Engineer: This site on a Flavobacteriaceae gamma-glutamylcyclotransferase mixes charged side chains with aliphatic and aromatic ones, so a binder has to cover greasy surface without stranding a charge.

The target is: MQYLFTYGTLQNHEIQNHVFGRRLHGSRDILEAFRFSSEKIMGRYLVVEETKNTSDQIEGVVYELQQNELAMADQYEGEAYKKIEVSLKSGKIAWVYTKA

The starting nanobody is: QVQLVETGGGLVQAGGSLRLSCAASGNISRFDILGWYRQAPGKQRELVAAILGISGTKYADSVQGRFTISRDNAKNAVYLQMNSLTPEDTAVYFCNAKEIDPSNYGTGEDYWGQGTQVTVSS

The predicted pose of the binder on its target:
Amino acid sequence: MQYLFTYGTLQNHEIQNHVFGRRLHGSRDILEAFRFSSEKIMGRYLVVEETKNTSDQIEGVVYELQQNELAMADQYEGEAYKKIEVSLKSGKIAWVYTKA
Amino acid sequence: QVQLVETGGGLVQAGGSLRLSCAASGNISRFDILGWYRQAPGKQRELVAAILGISGTKYADSVQGRFTISRDNAKNAVYLQMNSLTPEDTAVYFCNAKEIDPSNYGTGEDYWGQGTQVTVSS
């Protein structure tokens, strides 16, 4: 089982149904030391970047995923993002997609 | 306010190829889901292929490996390349564009084309 922290379109239930074949259940959480980039991917999609300042925070939703579902999320996010493992404010260790 | 117009349908022999085009009257980069659906007589409309977000793609099992969806944002167009066609692919094909609402866990505005007939003969 893997945790994925989300701040964008993966929170949308129709996207979840397309990507995972199911709706996900998640909980609110906070990603510290990150901010939204001033430039969106394709002028539309949010992306975060690390700041090293814990007062910079991103509110989002963390989901528990099976290993095969994490691969589905990788395919959905593609090469525009990279995936890193972080410690969330809750203490959960989770993957997050950030600027590539 | 966006109109979608499909072209490229027609009659083709089994084993052949067709390329469908969907021209949008507006900027397609605003849409989060771009798709092709089809409906055969007496059957429900079904998803054939979709582009999701930046680069995600999804295909119906029956077309995986034979069909390819693509987009050209500069031309405001979505394409479906259909190879190795069989009579089971005979249907009206519809272009669909959806804008999701991030504050609502459902879909936002949803636009459909009029459809183009594809007929695959043996």

How do they meet?

Analyst: The structures and binding effects are computed, not measured, and may be mistaken. With residues numbered sequentially, not by an antibody scheme, the binder's CDR1 loop meets target Glu14, Ile15, Arg44 and Tyr45. CDR2 reaches target His18, Tyr76 and a patch around Met42, while CDR3 lies along the stretch from Thr9 to Ile15 and also meets Arg44.

Engineer: What does Y105P do to the strength of the complex?

Analyst: It weakens it, by prediction. In CDR3, Tyr105 rests against target Gln11. Proline instead meets target Gly8 and makes a backbone hydrogen bond to Asn12, while binder Gly106 loses its own bond to that residue. New contacts from binder Ile33 to target His18 and binder Ile100 to target Arg44 apparently do not compensate.

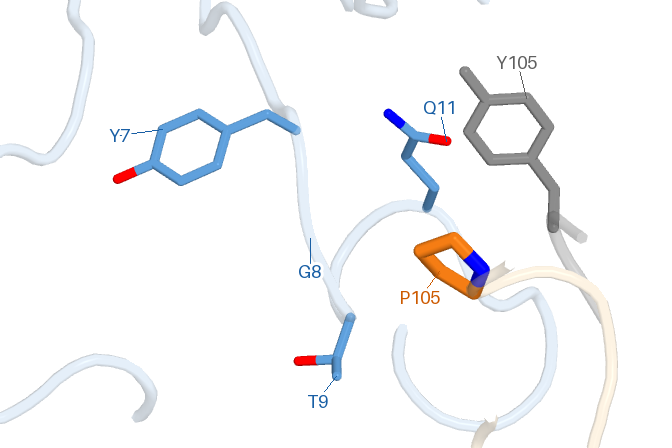
Y105P near target Tyr7, Gly8, Thr9 and Gln11, with the old binder laid onto the new pose, the old side chain gray, the new orange and target residues blue. In every panel, a dashed line is a polar contact in that particular model; only those that persist from model to model count as bonds in the text.

Engineer: What's the binding outcome of L52S?

Analyst: A large predicted reduction. Leu52 in CDR2 lies against target His18 and Tyr76, and the variant has no reliable placement. Serine is probably too small and polar to cover those rings.

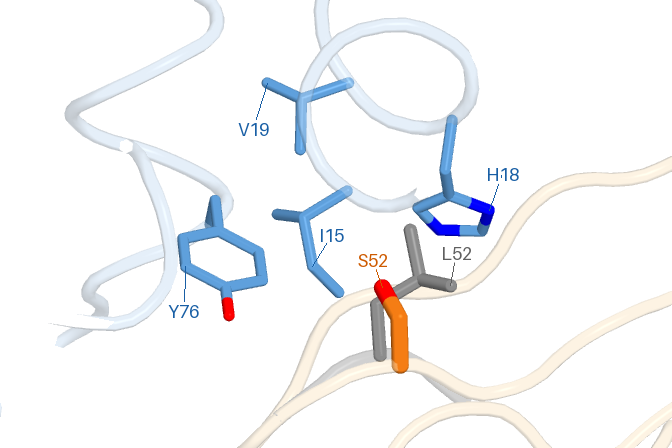
L52S beside target Ile15, His18, Val19 and Tyr76.

Engineer: Do E99Y and I100N together reduce the binder's affinity?

Analyst: Yes, predicted affinity falls sharply. In the parent's CDR3, Glu99 forms a salt bridge with target Arg44, and Ile100 nestles against target Thr9, Asn12 and Ile15. No dependable pose emerges, and losing the charge, the hydrocarbon or both could be responsible.

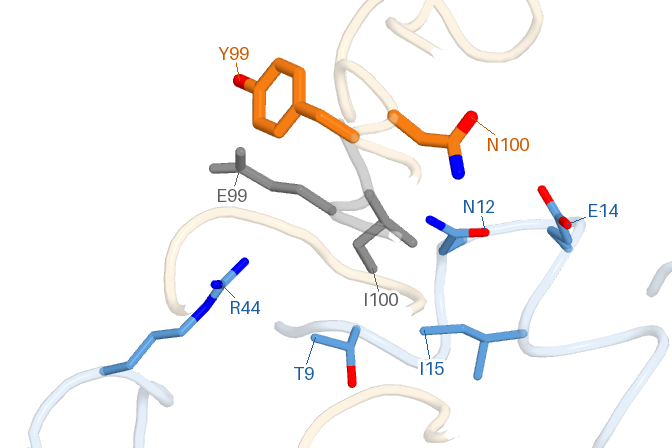
E99Y and I100N with target Thr9, Asn12, Ile15 and Arg44.

Engineer: With I100E, is binding tightened or loosened?

Analyst: Greatly loosened, by the look of the prediction. The variant's position is uncertain, but a carboxylate in the isoleucine's place beside target Ile15 would probably shed water with little in return.

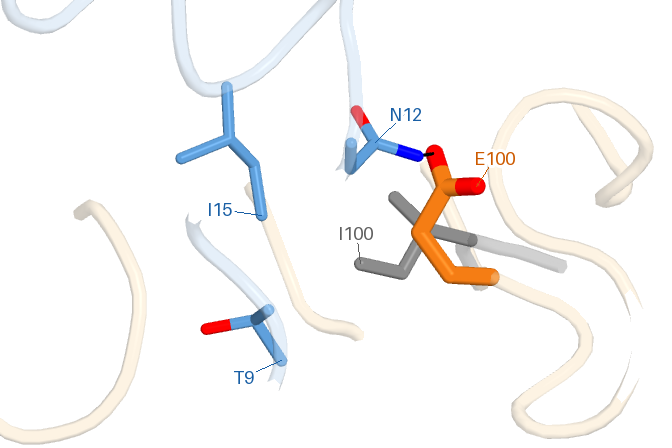
I100E beside target Thr9, Asn12 and Ile15.

Engineer: What do F31W and I33T do to the strength of the complex?

Analyst: They are predicted to weaken it severely. In CDR1, Phe31 only grazes target Tyr45, whereas Ile33 sits against target Glu14 and Ile15. The variant lacks a convincing pose, and the bulkier ring's effect cannot be separated from that of the polar threonine.

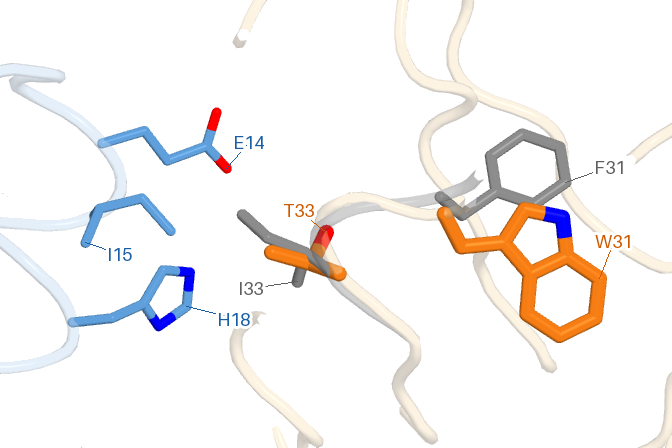
F31W and I33T laid onto the parent's pose, with target Glu14, Ile15 and His18.

Engineer: What's the outcome of L52W with E99Q?

Analyst: A steep reduction in predicted binding, with no trustworthy arrangement of the pair. Tryptophan may crowd target His18 and Tyr76, where leucine fits, and neutral glutamine cannot keep the salt bridge to target Arg44. Either could account for it.

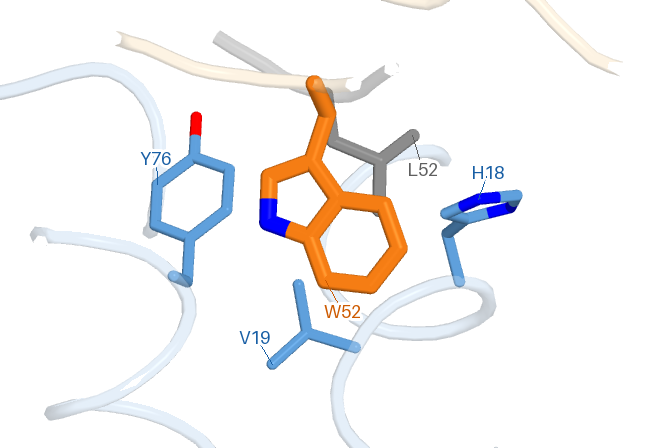
L52W beside target His18, Val19 and Tyr76.

Engineer: Do I33Y and S55T reduce affinity?

Analyst: Yes, modelled affinity drops heavily, and the new contacts are uncertain. Tyrosine may be too large for the space by target Glu14 and Ile15. Ser55 in CDR2 only skims target Gln75 through Gly78, but its substitution could contribute too.

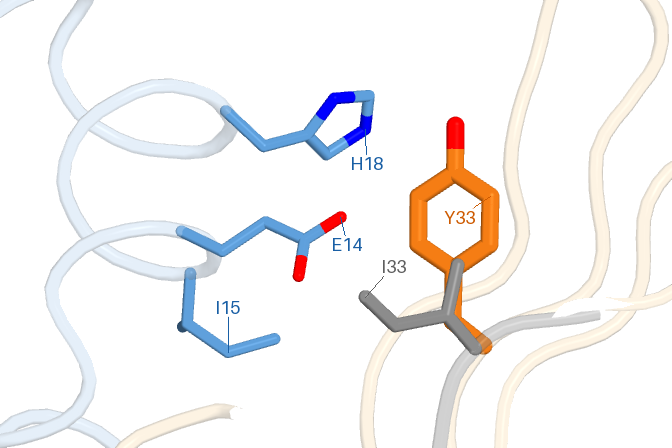
I33Y beside target Glu14, Ile15 and His18.

Engineer: With D32M, is binding tightened or loosened?

Analyst: Much loosened, as computed. Asp32 in CDR1 makes a salt bridge to target Arg44 and a hydrogen bond to Tyr45. Methionine has no charge and accepts hydrogen bonds poorly, which may be why no clear pose is found.

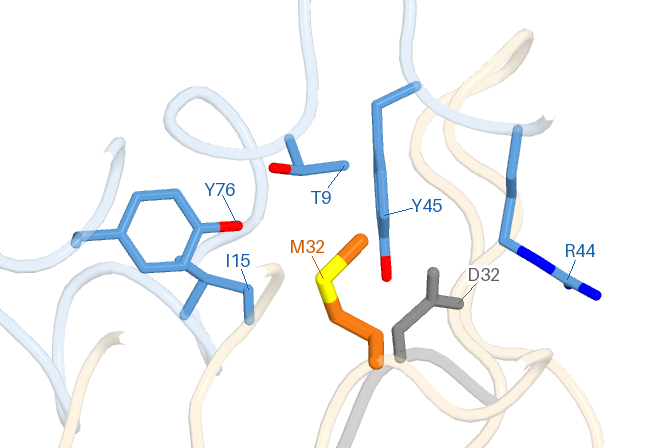
D32M among target Ile15, Arg44, Tyr45 and Tyr76.

Engineer: What do I100Y and D101L do to the complex?

Analyst: They weaken it greatly in the prediction, leaving its geometry unresolved. Tyrosine may fit poorly against target Thr9, Asn12 and Ile15. Binder Asp101 only brushes target Asn12, but leucine there also removes a charge from CDR3, so the cause stays open.

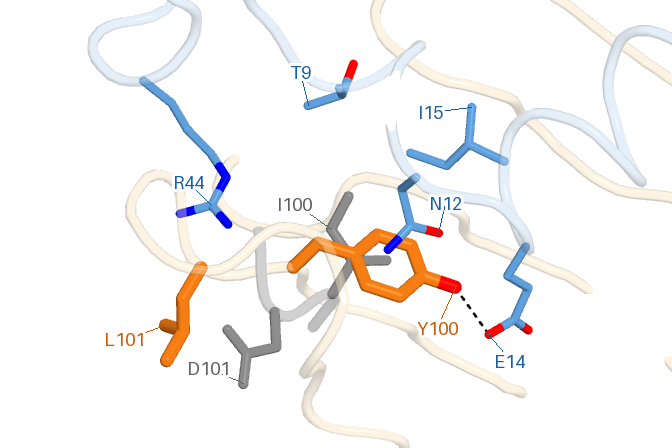
I100Y and D101L with target Thr9, Asn12, Ile15 and Arg44.

Engineer: What's the binding outcome of I33V?

Analyst: A predicted reduction. Isoleucine presses against target Glu14 and Ile15, while valine only just reaches Ile15 and His18. Both are branched and nonpolar, so the reach of that extra carbon seems to matter.

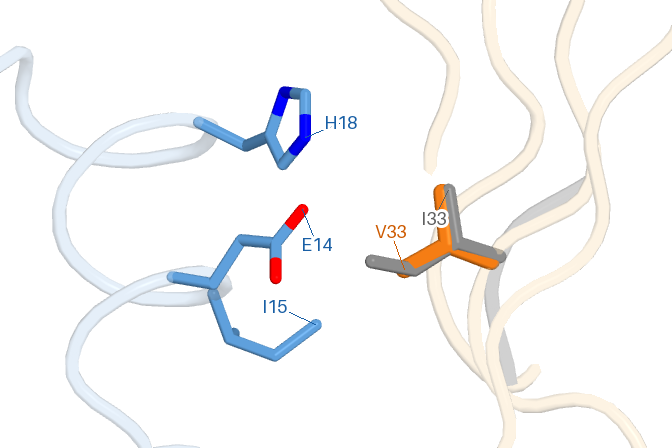
I33V beside target Glu14, Ile15 and His18.

Engineer: Does I100S reduce affinity?

Analyst: Yes, a large loss is expected, and the binder cannot be placed reliably. Taken with glutamate, serine suggests that the surface at target Thr9, Asn12 and Ile15 needs nonpolar bulk, and that simply avoiding charge is not enough.

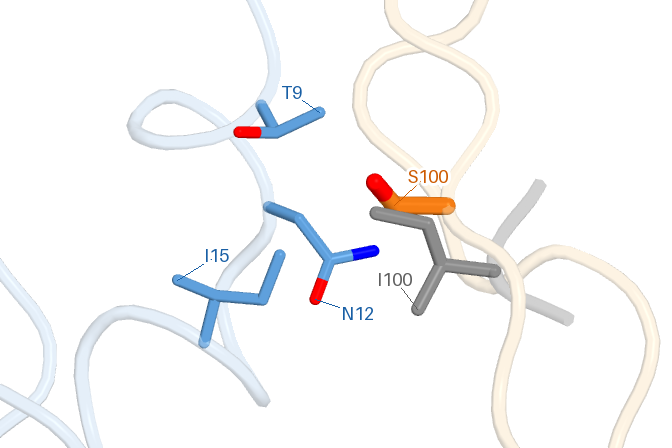
I100S beside target Thr9, Asn12 and Ile15.

Engineer: With N104A, is binding tightened or loosened?

Analyst: Seemingly neither, in the prediction. Asn104 in CDR3 has no lasting target contact. Alanine settles against target Gln11 and forms a backbone-to-backbone hydrogen bond with His13, but binder Lys58 loses its packing against target His18. These may cancel, and the starting design remains the parent.

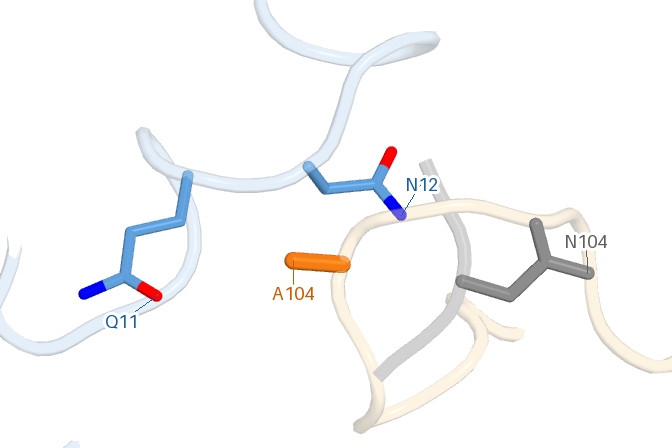
N104A near target Gln11 and Asn12, with the old binder laid onto the new pose.

Engineer: What does G106L do to the strength of the complex?

Analyst: It is predicted to strengthen it, and this variant becomes the parent. Glycine's backbone hydrogen bond to target Asn12 goes, and leucine merely brushes Asn12 and His13. Binder Tyr105 gains packing against target Gly8 and Thr9, although binder Glu99 loses its salt bridge to target Arg44. The benefit may come from a resettled CDR3.

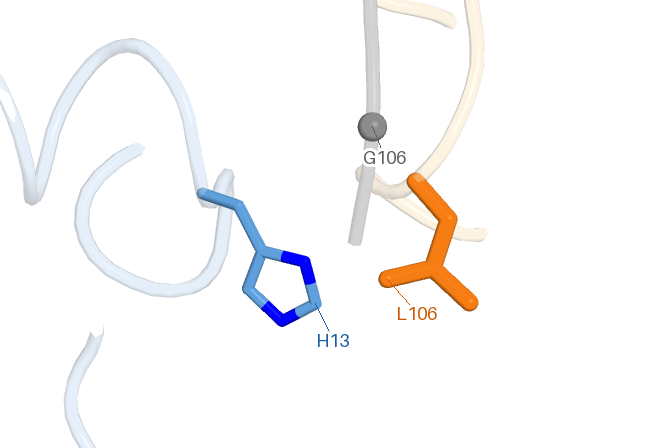
G106L near target His13, with the old binder laid onto the new pose.

Engineer: What's the binding outcome of T107I?

Analyst: A predicted improvement, which is carried forward. Thr107 in CDR3 makes no consistent contact, and isoleucine only grazes target Asn12 and Glu14. The effect looks indirect: binder Glu99 regains its bridge to target Arg44, binder Leu52 reaches target Ile15, and binder Tyr105 hydrogen-bonds to the backbone of target Tyr7.

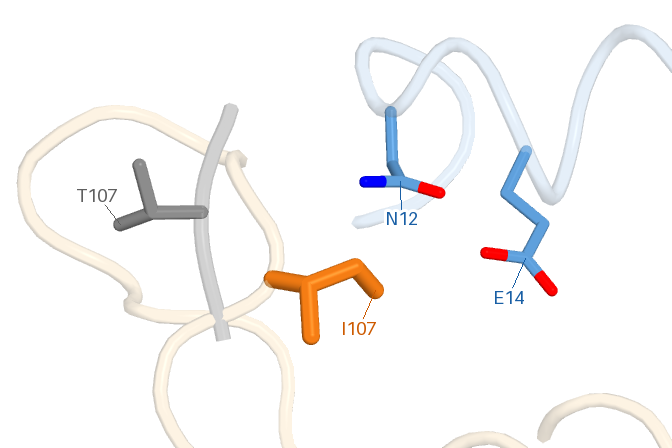
T107I beside target Asn12 and Glu14.

Engineer: Do Y105F and G108S reduce affinity?

Analyst: No, they raise predicted affinity, and both join the parent. Phenylalanine gives up the hydrogen bond to target Tyr7's backbone and packs against that residue instead. It keeps the contacts with target Gly8, Thr9 and Gln11 and the backbone bond to Asn12. Binder position 108 has no stable contact before or after, but serine could affect the loop's shape, so neither substitution earns sole credit.

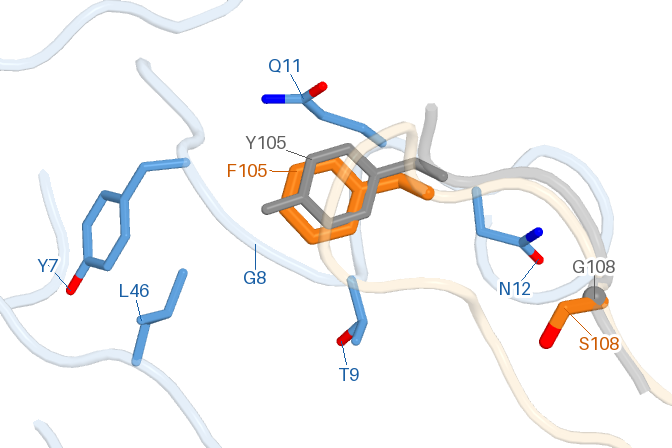
Y105F and G108S with target Tyr7, Gly8, Thr9, Gln11 and Asn12.

Engineer: With S29T, is binding tightened or loosened?

Analyst: Apparently neither, as modelled, so the parent keeps serine. Either residue at this CDR1 position makes only glancing contact with target Arg44, presumably leaving the added methyl little to do.

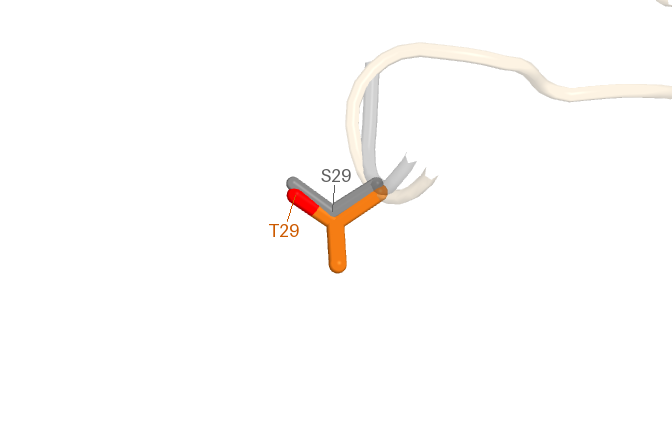
S29T, with no target residue near enough to be drawn.

Engineer: What do D32T and E99D do to the strength of the complex?

Analyst: They weaken it greatly, by prediction. Binder Asp99 still pairs with target Arg44, but Thr32 trades the bonds to target Arg44 and Tyr45 for packing against Ile15 and Tyr76. Binder Ile33 exchanges target Glu14 for His18, while binder Leu52 and Ile54 lose target Ile15 and Ile41, respectively. Given D32M, losing Asp32 is a plausible cause, though the shorter acid at 99 may contribute.

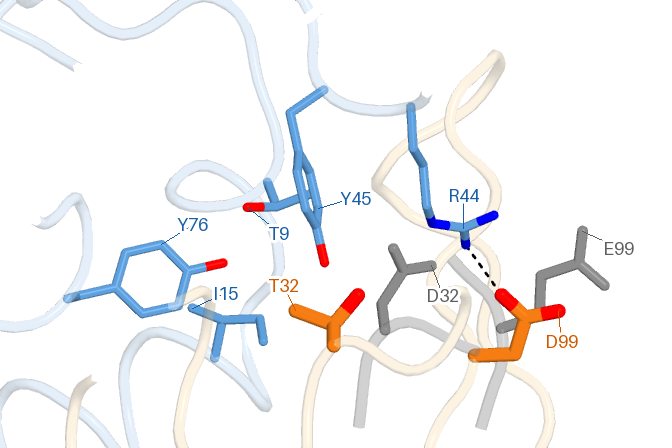
D32T and E99D among target Ile15, Arg44, Tyr45 and Tyr76.

Engineer: What's the binding outcome of L52A?

Analyst: A large computed reduction. Leucine spans target Ile15, His18 and Tyr76, while alanine retains only His18. New hydrogen bonds, from binder Gly56's backbone to target His18 and from binder Lys58 to target Asn17's backbone, seem unable to replace that packing. As with serine, the side chain looks too short.

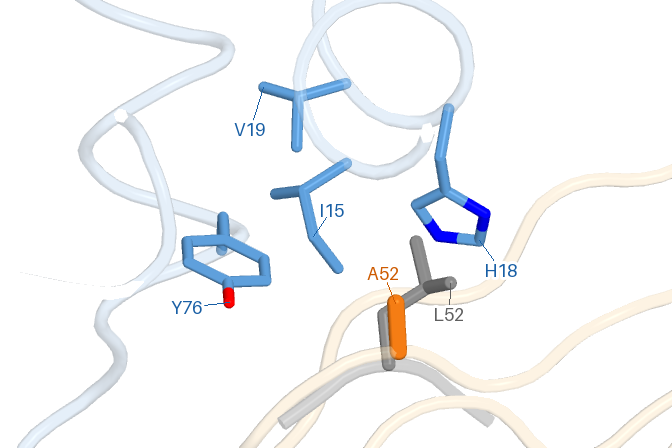
L52A beside target Ile15, His18, Val19 and Tyr76.

Engineer: Which design is best overall?

Analyst: The one carrying Y105F, G106L, T107I and G108S. It is predicted to bind far better than the start, with a confidently modelled interface.

Its sequence is: QVQLVETGGGLVQAGGSLRLSCAASGNISRFDILGWYRQAPGKQRELVAAILGISGTKYADSVQGRFTISRDNAKNAVYLQMNSLTPEDTAVYFCNAKEIDPSNFLISEDYWGQGTQVTVSS

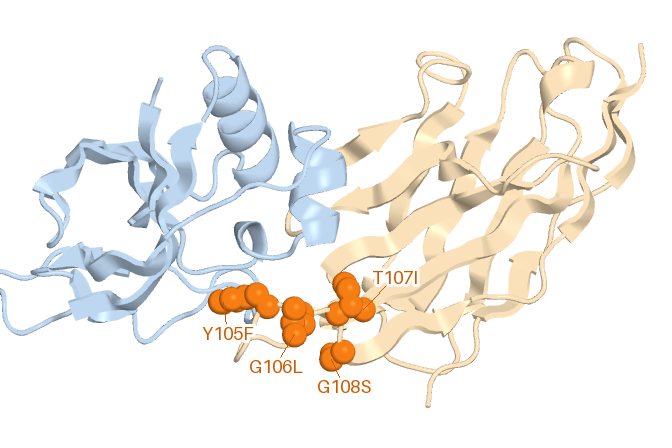
The whole final complex, with the target pale blue, the binder pale orange and side chains that differ from the start as orange spheres.

Engineer: What does this target want from a binder?

Analyst: The predictions favor paired charges beside closely fitted aliphatic side chains. Binder Asp32 serves both target Arg44 and Tyr45. Binder Glu99 also pairs with that arginine, though it is never substituted alone and one improvement comes despite losing its bridge. The favored nonpolar residues are Ile33 against target Glu14 and Ile15, Leu52 against target Ile15, His18 and Tyr76, and Ile100 against target Thr9, Asn12 and Ile15.

Other modelled contacts go untested: binder Lys98 pairs with target Glu14, binder Ile54 covers the patch around target Met42, binder Arg30's backbone bonds to target Arg44, and framework Leu47 meets target His18.

The room for predicted gains lies in CDR3, with an aromatic ring at 105 along target Tyr7 to Gln11, followed by leucine and isoleucine that seem to help indirectly. The predictions argue against proline at 105, removing the acid at 32, shortening 33 or 52, and putting polar residues at 100. Aromatics at 33, 52 and 100 also look unfavorable, though each appears only alongside another substitution.